Engineer: The target is a metal-sensitive transcriptional regulator from Bacteria. Everything we say about structure or binding comes from a computer model's scoring of the interface; none of it has been measured.
Target sequence: MADEEKARIIARLKRIEGQIRGLQRMIDEERGCEEIITQMTAARAALDSAAQIVLRHHMGQCLAQTDPEQRERNLQKALDLLFKTRA
Starting binder, our first baseline: SKRREIKDVLKEAIKETSDIQSEFIKKILIDVAIGLFQSDDSNLSPIREAAEKSIEGLEKSDEPGSDILIKHLRKILEIINQ

Predicted structure:
Amino acid sequence: MADEEKARIIARLKRIEGQIRGLQRMIDEERGCEEIITQMTAARAALDSAAQIVLRHHMGQCLAQTDPEQRERNLQKALDLLFKTRA
Amino acid sequence: SKRREIKDVLKEAIKETSDIQSEFIKKILIDVAIGLFQSDDSNLSPIREAAEKSIEGLEKSDEPGSDILIKHLRKILEIINQ
Repeated sequence: MADEEKARIIARLKRIEGQIRGLQRMIDEERGCEEIITQMTAARAALDSAAQIVLRHHMGQCLAQTDPEQRERNLQKALDLLFKTRA
Repeated sequence: SKRREIKDVLKEAIKETSDIQSEFIKKILIDVAIGLFQSDDSNLSPIREAAEKSIEGLEKSDEPGSDILIKHLRKILEIINQ
């Protein structure tokens, strides 16, 4: 994974960390349930978006393999992982 | 489940295109797989949209493997609609 892409993914994860800390504060402050659930939904969506970037990069690496049989095996494994993540 | 049936179709598409050296075909496979990741049995819209967009691009292409992928992507759409 290129250094720029890694930095971009890490930056997304740092923003999500901030969202989680914000949720902790909202709970301590006894903020409304609707407000808290809305923010939780946003954090989940952000994590799914980050996961999509990681998975797309991983599949690209699988396709870069030069041996067709290894490439197929790696893609099949990646697809299985992807399926389990959202099942 | 429809999601599992779609995964099985995509697995076959990967197998049948494994020898094809086209960046376009590779991009299509990734796009459709990501569509499946974004889908669940209660919402298949992401995989439907990925398949429809991919077929449109493949129909404008003369890349080797396009007909093979179109066949599998249409099968995916049939599963979604049934």

Engineer: If we swap in phenylalanine 37 to tryptophan, in the binder's helix 2, does it hold onto the target any differently?

Analyst: Yes, it is predicted to hold on better, so Trp37 enters the baseline. Phe37 already packs against the target's Ala51, Gln52, Leu55, Leu82, Thr85 and Arg86. Trp37 keeps all of these, adds Asp48 and Ala87, and hydrogen-bonds to Thr85. The likely reason is that tryptophan offers a larger aromatic surface plus a polar NH, which phenylalanine lacks.

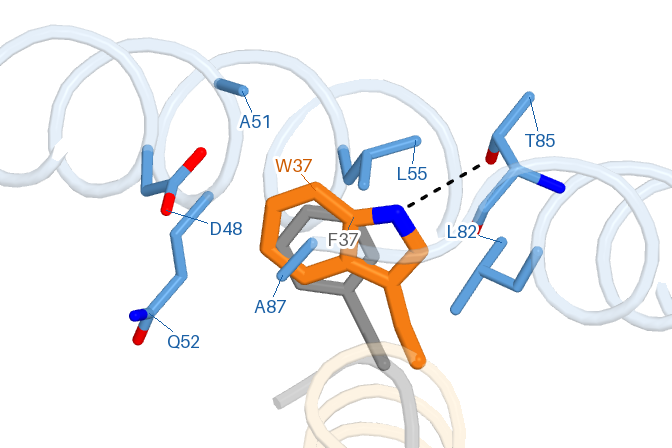
Phenylalanine 37 to tryptophan, with the old side chain gray, the new one orange, and target residues Asp48, Ala51, Gln52, Leu55, Leu82, Thr85 and Ala87 blue. Dashes in these pictures mark polar contacts in a single prediction; a bond that most other predictions lack is treated as absent in the text.

Engineer: This step has three mutations: serine 18 to asparagine in the loop, plus aspartate 31 to serine and glutamine 38 to asparagine in helix 2. Do they improve, impair or maintain binding?

Analyst: They likely maintain it, and the baseline stays as it was. Asn18 keeps Ser18's contacts with the target's Arg71 and Glu72, and its side chain adds hydrogen bonds to Arg71 and the backbone of Pro68. Asn38 gains one to Gln52. But Ser31 is too short and uncharged to keep Asp31's salt bridge with the target's Arg56. Gains and losses may roughly cancel.

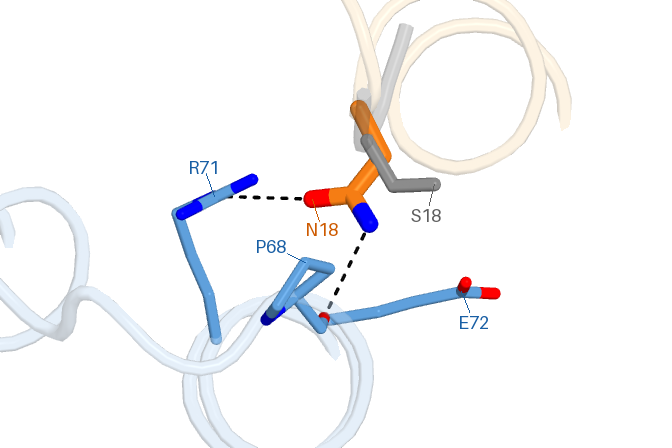
Serine 18 to asparagine, near target residues Pro68, Arg71 and Glu72.

Engineer: Choose a label for lysine 11 to arginine in helix 1 together with glutamine 38 to leucine in helix 2: beneficial, detrimental or neutral?

Analyst: Neutral, by the model's estimate; neither is carried forward. Arg11 keeps the backbone hydrogen bond to the target's Gln76 but no longer packs on Leu79. Position 38 has only slight contact with the target before and after. Lysine and arginine share a positive charge, which may be why little changes.

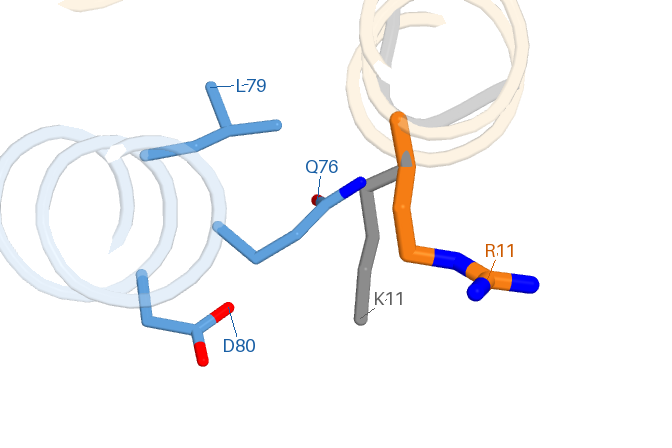
Lysine 11 to arginine, near target residues Gln76, Leu79 and Asp80.

Engineer: How would binding shift if the binder took on isoleucine 30 to leucine, in helix 2?

Analyst: It would probably weaken, so Ile30 stays. Ile30 packs on the target's Arg56, Met59 and Leu63; Leu30 keeps only Met59. Nearby, Ala33 also loses its packing on Met59. The two side chains are equally large and greasy, so the inference is that isoleucine's shape fits better here.

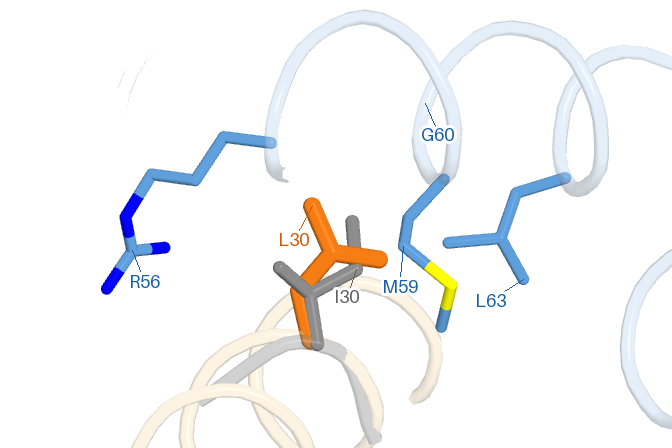
Isoleucine 30 to leucine, near target residues Arg56, Met59, Gly60 and Leu63.

Engineer: Does the binder lose affinity with lysine 15 to arginine in helix 1 and glutamine 21 to arginine in the loop?

Analyst: No, predicted affinity is preserved, though the baseline is unchanged. Arg15 packs on the target's Glu72 just as Lys15 does, plausibly because both are long and positive beside a negative residue. Position 21 makes only glancing contact either way. Asp40's salt bridge with the target's Arg86 disappears, without a visible cost.

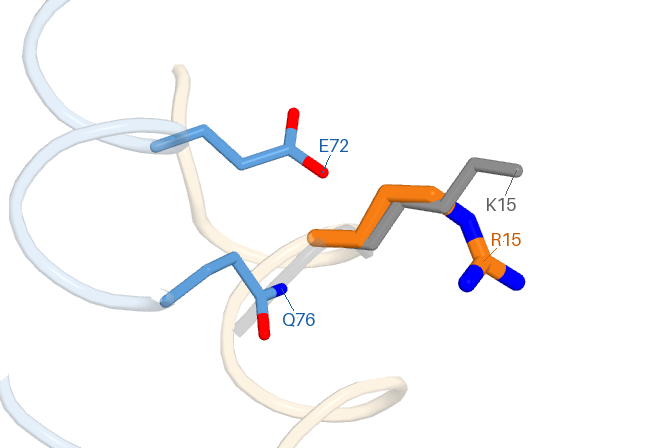
Lysine 15 to arginine, near target residues Glu72 and Gln76.

Engineer: If we swap in lysine 7 to glutamate and lysine 15 to tyrosine, both in helix 1, and isoleucine 20 to alanine in the loop, does the binder hold on any differently?

Analyst: Yes, it is expected to lose hold, and all three are dropped. Lys7 packs on the target's Leu79, Asp80 and Phe83 and forms a salt bridge with Asp80. Glu7 keeps only Phe83, and its negative charge probably repels Asp80. Tyr15 still packs on Glu72, while Ala20 loses Ile20's faint contact with Arg71. The shares of blame can't be separated.

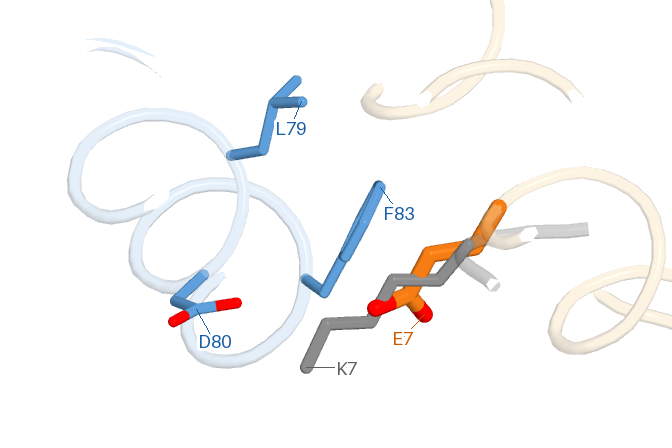
Lysine 7 to glutamate, near target residues Leu79, Asp80 and Phe83.

Engineer: Estimate the effect of serine 18 to arginine in the loop, with leucine 36 to threonine and tryptophan 37 to leucine in helix 2.

Analyst: Together they likely impair binding, and severely; the baseline stands. Arg18 gains a salt bridge with the target's Glu72, but Leu37 keeps only Gln52 and Leu82 of Trp37's packing, plus a backbone hydrogen bond to Arg86. Thr36 has no steady contact. Losing the large aromatic surface at 37 is a probable contributor, though this step doesn't isolate it.

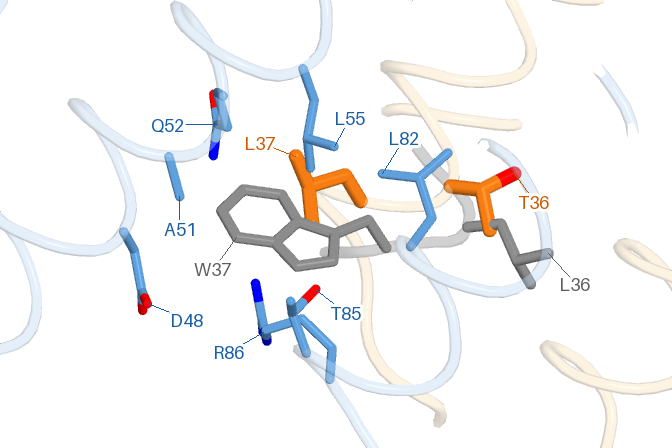
Leucine 36 to threonine and tryptophan 37 to leucine, near target residues Asp48, Ala51, Gln52, Leu55, Leu82, Thr85 and Arg86.

Engineer: And arginine 4 to lysine, in helix 1: beneficial, detrimental or neutral?

Analyst: Neutral, as modelled, and Arg4 stays. Either side chain packs on the target's Phe83 and nothing else. Both are long and positively charged, so they can probably stand in for each other.

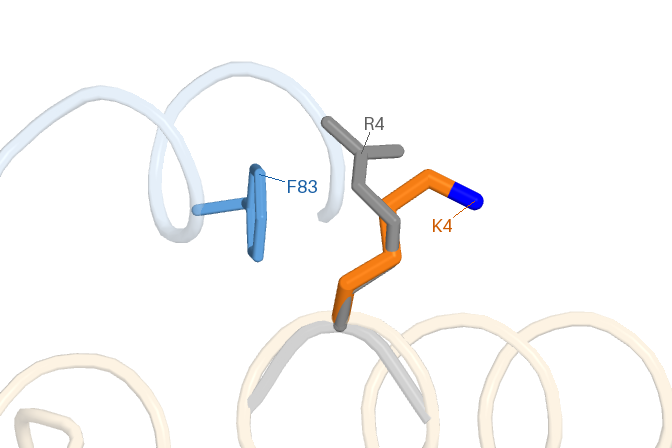
Arginine 4 to lysine, near target residue Phe83.

Engineer: How would binding shift with leucine 36 to phenylalanine, in helix 2?

Analyst: It would probably strengthen, so Phe36 joins Trp37 in the baseline. Leu36 only grazes the target's Leu79, whereas Phe36 packs on Leu79, Leu82 and Phe83. The larger aromatic ring likely covers more of this greasy patch.

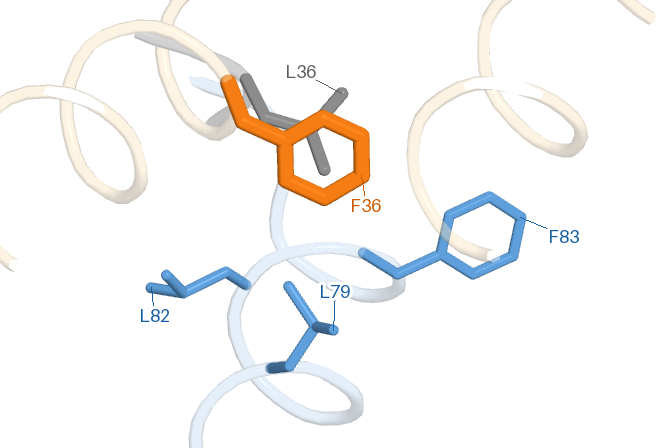
Leucine 36 to phenylalanine, near target residues Leu79, Leu82 and Phe83.

Engineer: Does leucine 10 to phenylalanine, in helix 1, cost affinity for the target?

Analyst: No, affinity is predicted to hold steady, and Leu10 remains. Both side chains pack on the target's Leu79 alone. The extra size apparently finds no new partner.

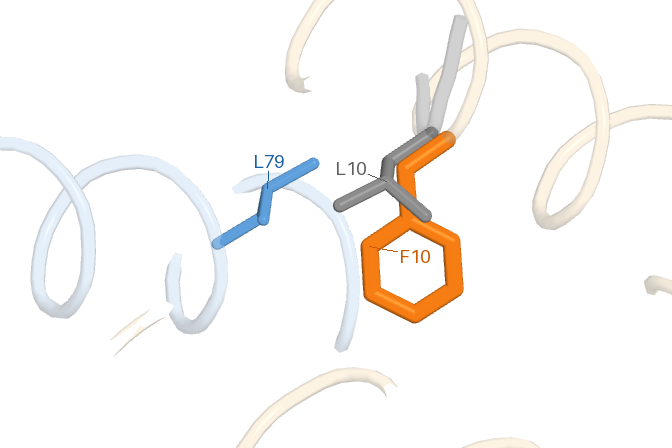
Leucine 10 to phenylalanine, near target residue Leu79.

Engineer: If we swap in isoleucine 14 to serine, also in helix 1, does the binder hold on any differently?

Analyst: Yes, it is predicted to lose hold badly, so Ile14 stays. Ile14 packs on the target's Glu72, Leu75 and Leu79. Ser14 has just a hydrogen bond to Gln76, and the whole binder shifts in the model, with Arg3 losing its contacts with Leu82 and Phe83. A small polar side chain probably can't replace a greasy one here.

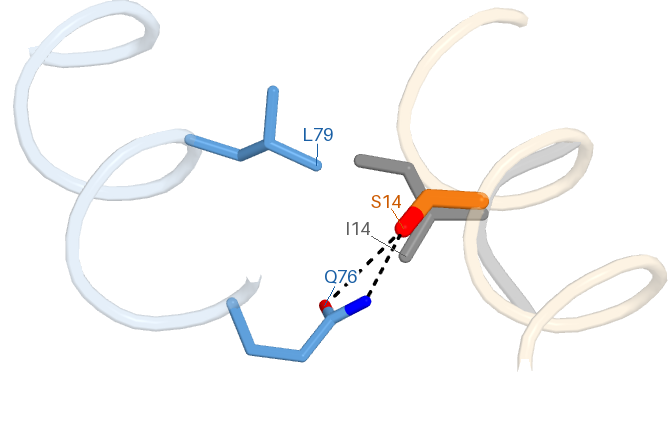
Isoleucine 14 to serine, near target residues Gln76 and Leu79, with the old binder laid onto the new pose.

Engineer: Would tryptophan 37 to asparagine improve, impair or maintain binding?

Analyst: It likely impairs it, by a wide margin, and Trp37 is kept. Trp37 packs on the target's Ala51, Gln52, Leu55, Leu82, Arg86 and Ala87 and hydrogen-bonds to Thr85. For Asn37 the model gives no placement firm enough to read contacts from. Asparagine is small and polar, so it likely cannot fill that role.

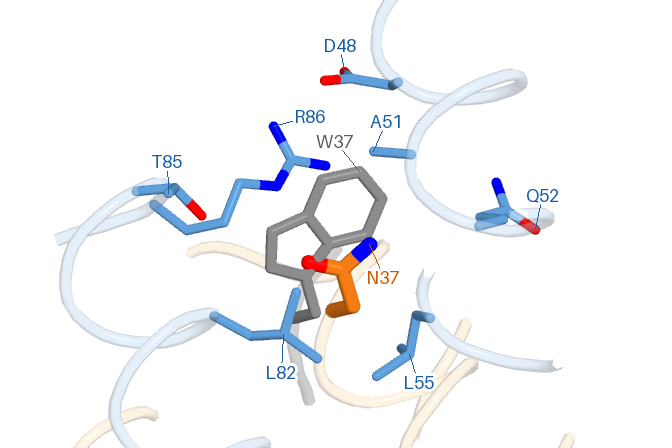
Tryptophan 37 to asparagine, near target residues Asp48, Ala51, Gln52, Leu55, Leu82, Thr85 and Arg86.

Engineer: Label this trio: lysine 7 to phenylalanine in helix 1, serine 18 to arginine in the loop, and alanine 33 to phenylalanine in helix 2.

Analyst: Beneficial, in the model's judgment, and all three enter the baseline. Phe7 gives up Lys7's salt bridge with the target's Asp80 but still packs on Leu79 and Phe83. Arg18 gains a salt bridge with Glu72. Phe33 packs on Met59, Leu79 and Leu82, where Ala33 made only faint contact. Added greasy surface and a charge pair probably help, but the credit can't be divided.

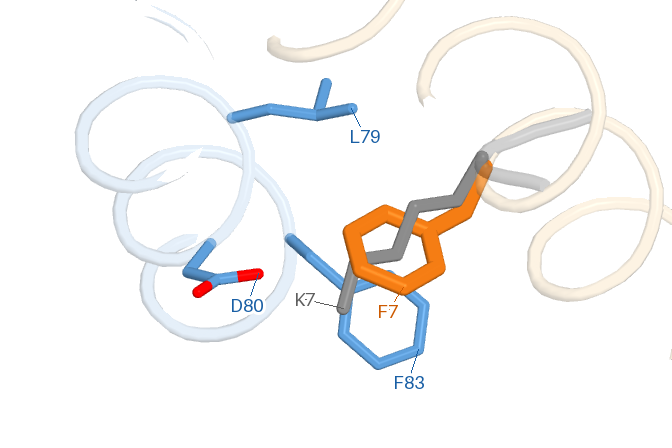
Lysine 7 to phenylalanine, near target residues Leu79, Asp80 and Phe83.

Engineer: How would binding shift with isoleucine 14 to phenylalanine and arginine 18 to leucine?

Analyst: It would likely weaken greatly, so Ile14 and Arg18 stay. Phe14 reaches the target's Met59 and Leu63 but loses Glu72 and Gln76. Leu18 packs on Arg71, Glu72 and Leu75, yet being uncharged it cannot keep Arg18's salt bridge with Glu72. That loss may contribute, but new contacts form too, and the contacts alone don't explain so large a drop.

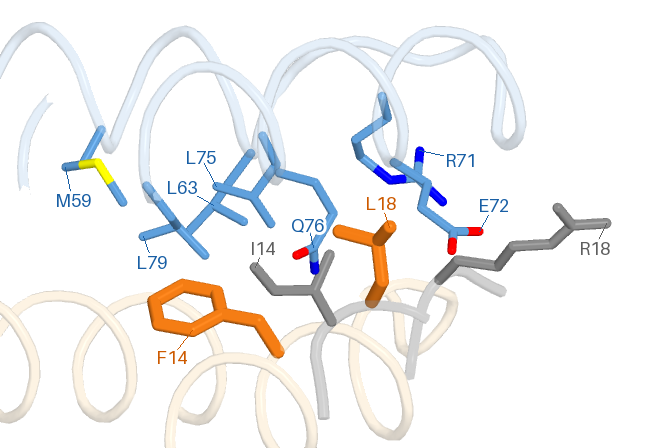
Isoleucine 14 to phenylalanine and arginine 18 to leucine, near target residues Met59, Leu63, Arg71, Glu72, Leu75, Gln76 and Leu79.

Engineer: Does the binder lose affinity with serine 22 to proline and isoleucine 25 to leucine, both in helix 2?

Analyst: No, it is predicted to gain affinity, and both join the baseline. Neither Ser22 nor Ile25 has a steady contact with the target. Pro22 packs on Arg71 and Leu25 on Leu63, so the pair probably adds nonpolar contact. Which one matters more is unknown.

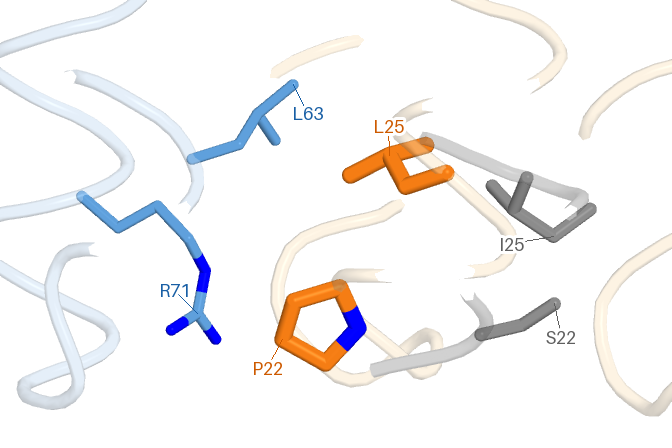
Serine 22 to proline and isoleucine 25 to leucine, near target residues Leu63 and Arg71, with the old binder laid onto the new pose.

Engineer: If we swap in phenylalanine 36 to tryptophan, does the binder hold on any differently?

Analyst: Yes, it is expected to lose hold, so Phe36 stays. Phe36 packs on the target's Leu79, Leu82 and Phe83; Trp36 keeps only Phe83. Lys11 regains a salt bridge with Asp80, but Leu10 loses Leu79. Tryptophan is probably too bulky for this spot.

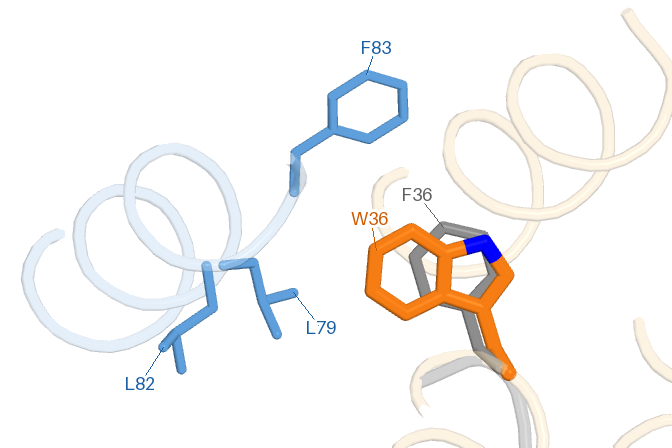
Phenylalanine 36 to tryptophan, near target residues Leu79, Leu82 and Phe83.

Engineer: And phenylalanine 36 to methionine: improve, impair or maintain?

Analyst: It likely impairs binding, and the baseline holds. Met36 packs only on the target's Leu82, losing Leu79 and Phe83. Elsewhere, Leu25 loses Leu63 and Trp37 loses Leu82. Methionine is greasy but has no aromatic ring, which may be what this patch favors.

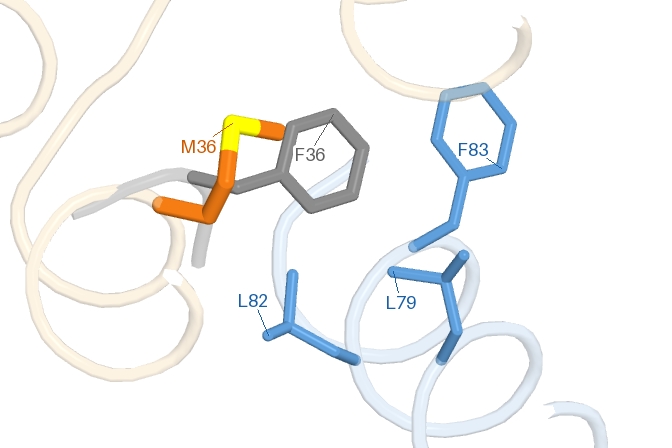
Phenylalanine 36 to methionine, near target residues Leu79, Leu82 and Phe83.

Engineer: Which design is the overall best, then?

Analyst: The baseline carrying Phe7, Arg18, Pro22, Leu25, Phe33, Phe36 and Trp37. It is predicted to bind far better than the starting design, though whether it binds in reality is unknown.
Final design: SKRREIFDVLKEAIKETRDIQPEFLKKILIDVFIGFWQSDDSNLSPIREAAEKSIEGLEKSDEPGSDILIKHLRKILEIINQ

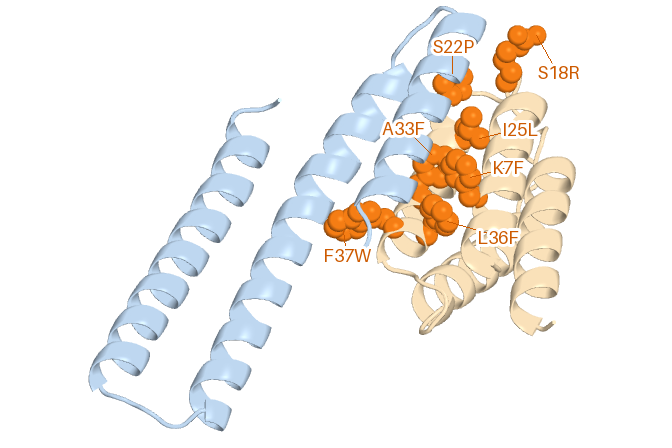
The whole final complex, target pale blue and binder pale orange, with side chains that differ from the start as orange spheres.

Engineer: What does this target want from a binder?

Analyst: The predictions favor a greasy face on two helices, centered on the target's Leu79, Leu82 and Phe83. Position 37 wants tryptophan: phenylalanine is predicted to be weaker, asparagine far weaker, and leucine fared badly in a group. Position 36 wants phenylalanine over leucine, tryptophan or methionine. Ile30 is favored over leucine. Ile14 is favored over serine, and phenylalanine there failed alongside another mutation.

Other lessons are less certain because mutations came together. Phenylalanine at 7 and 33, arginine at 18 near the target's Glu72, and proline 22 with leucine 25 all arrived in winning groups. Glutamate at 7, near Asp80, appeared in a losing one.

Like-for-like swaps seem tolerated at the edge: lysine for arginine at 4, or arginine for lysine at 11 and 15. What to avoid, on these predictions, is a small polar residue at 14 or 37, and the assumption that bigger is always better: it helps at 37, does nothing at 10, and at 36 stops paying beyond phenylalanine.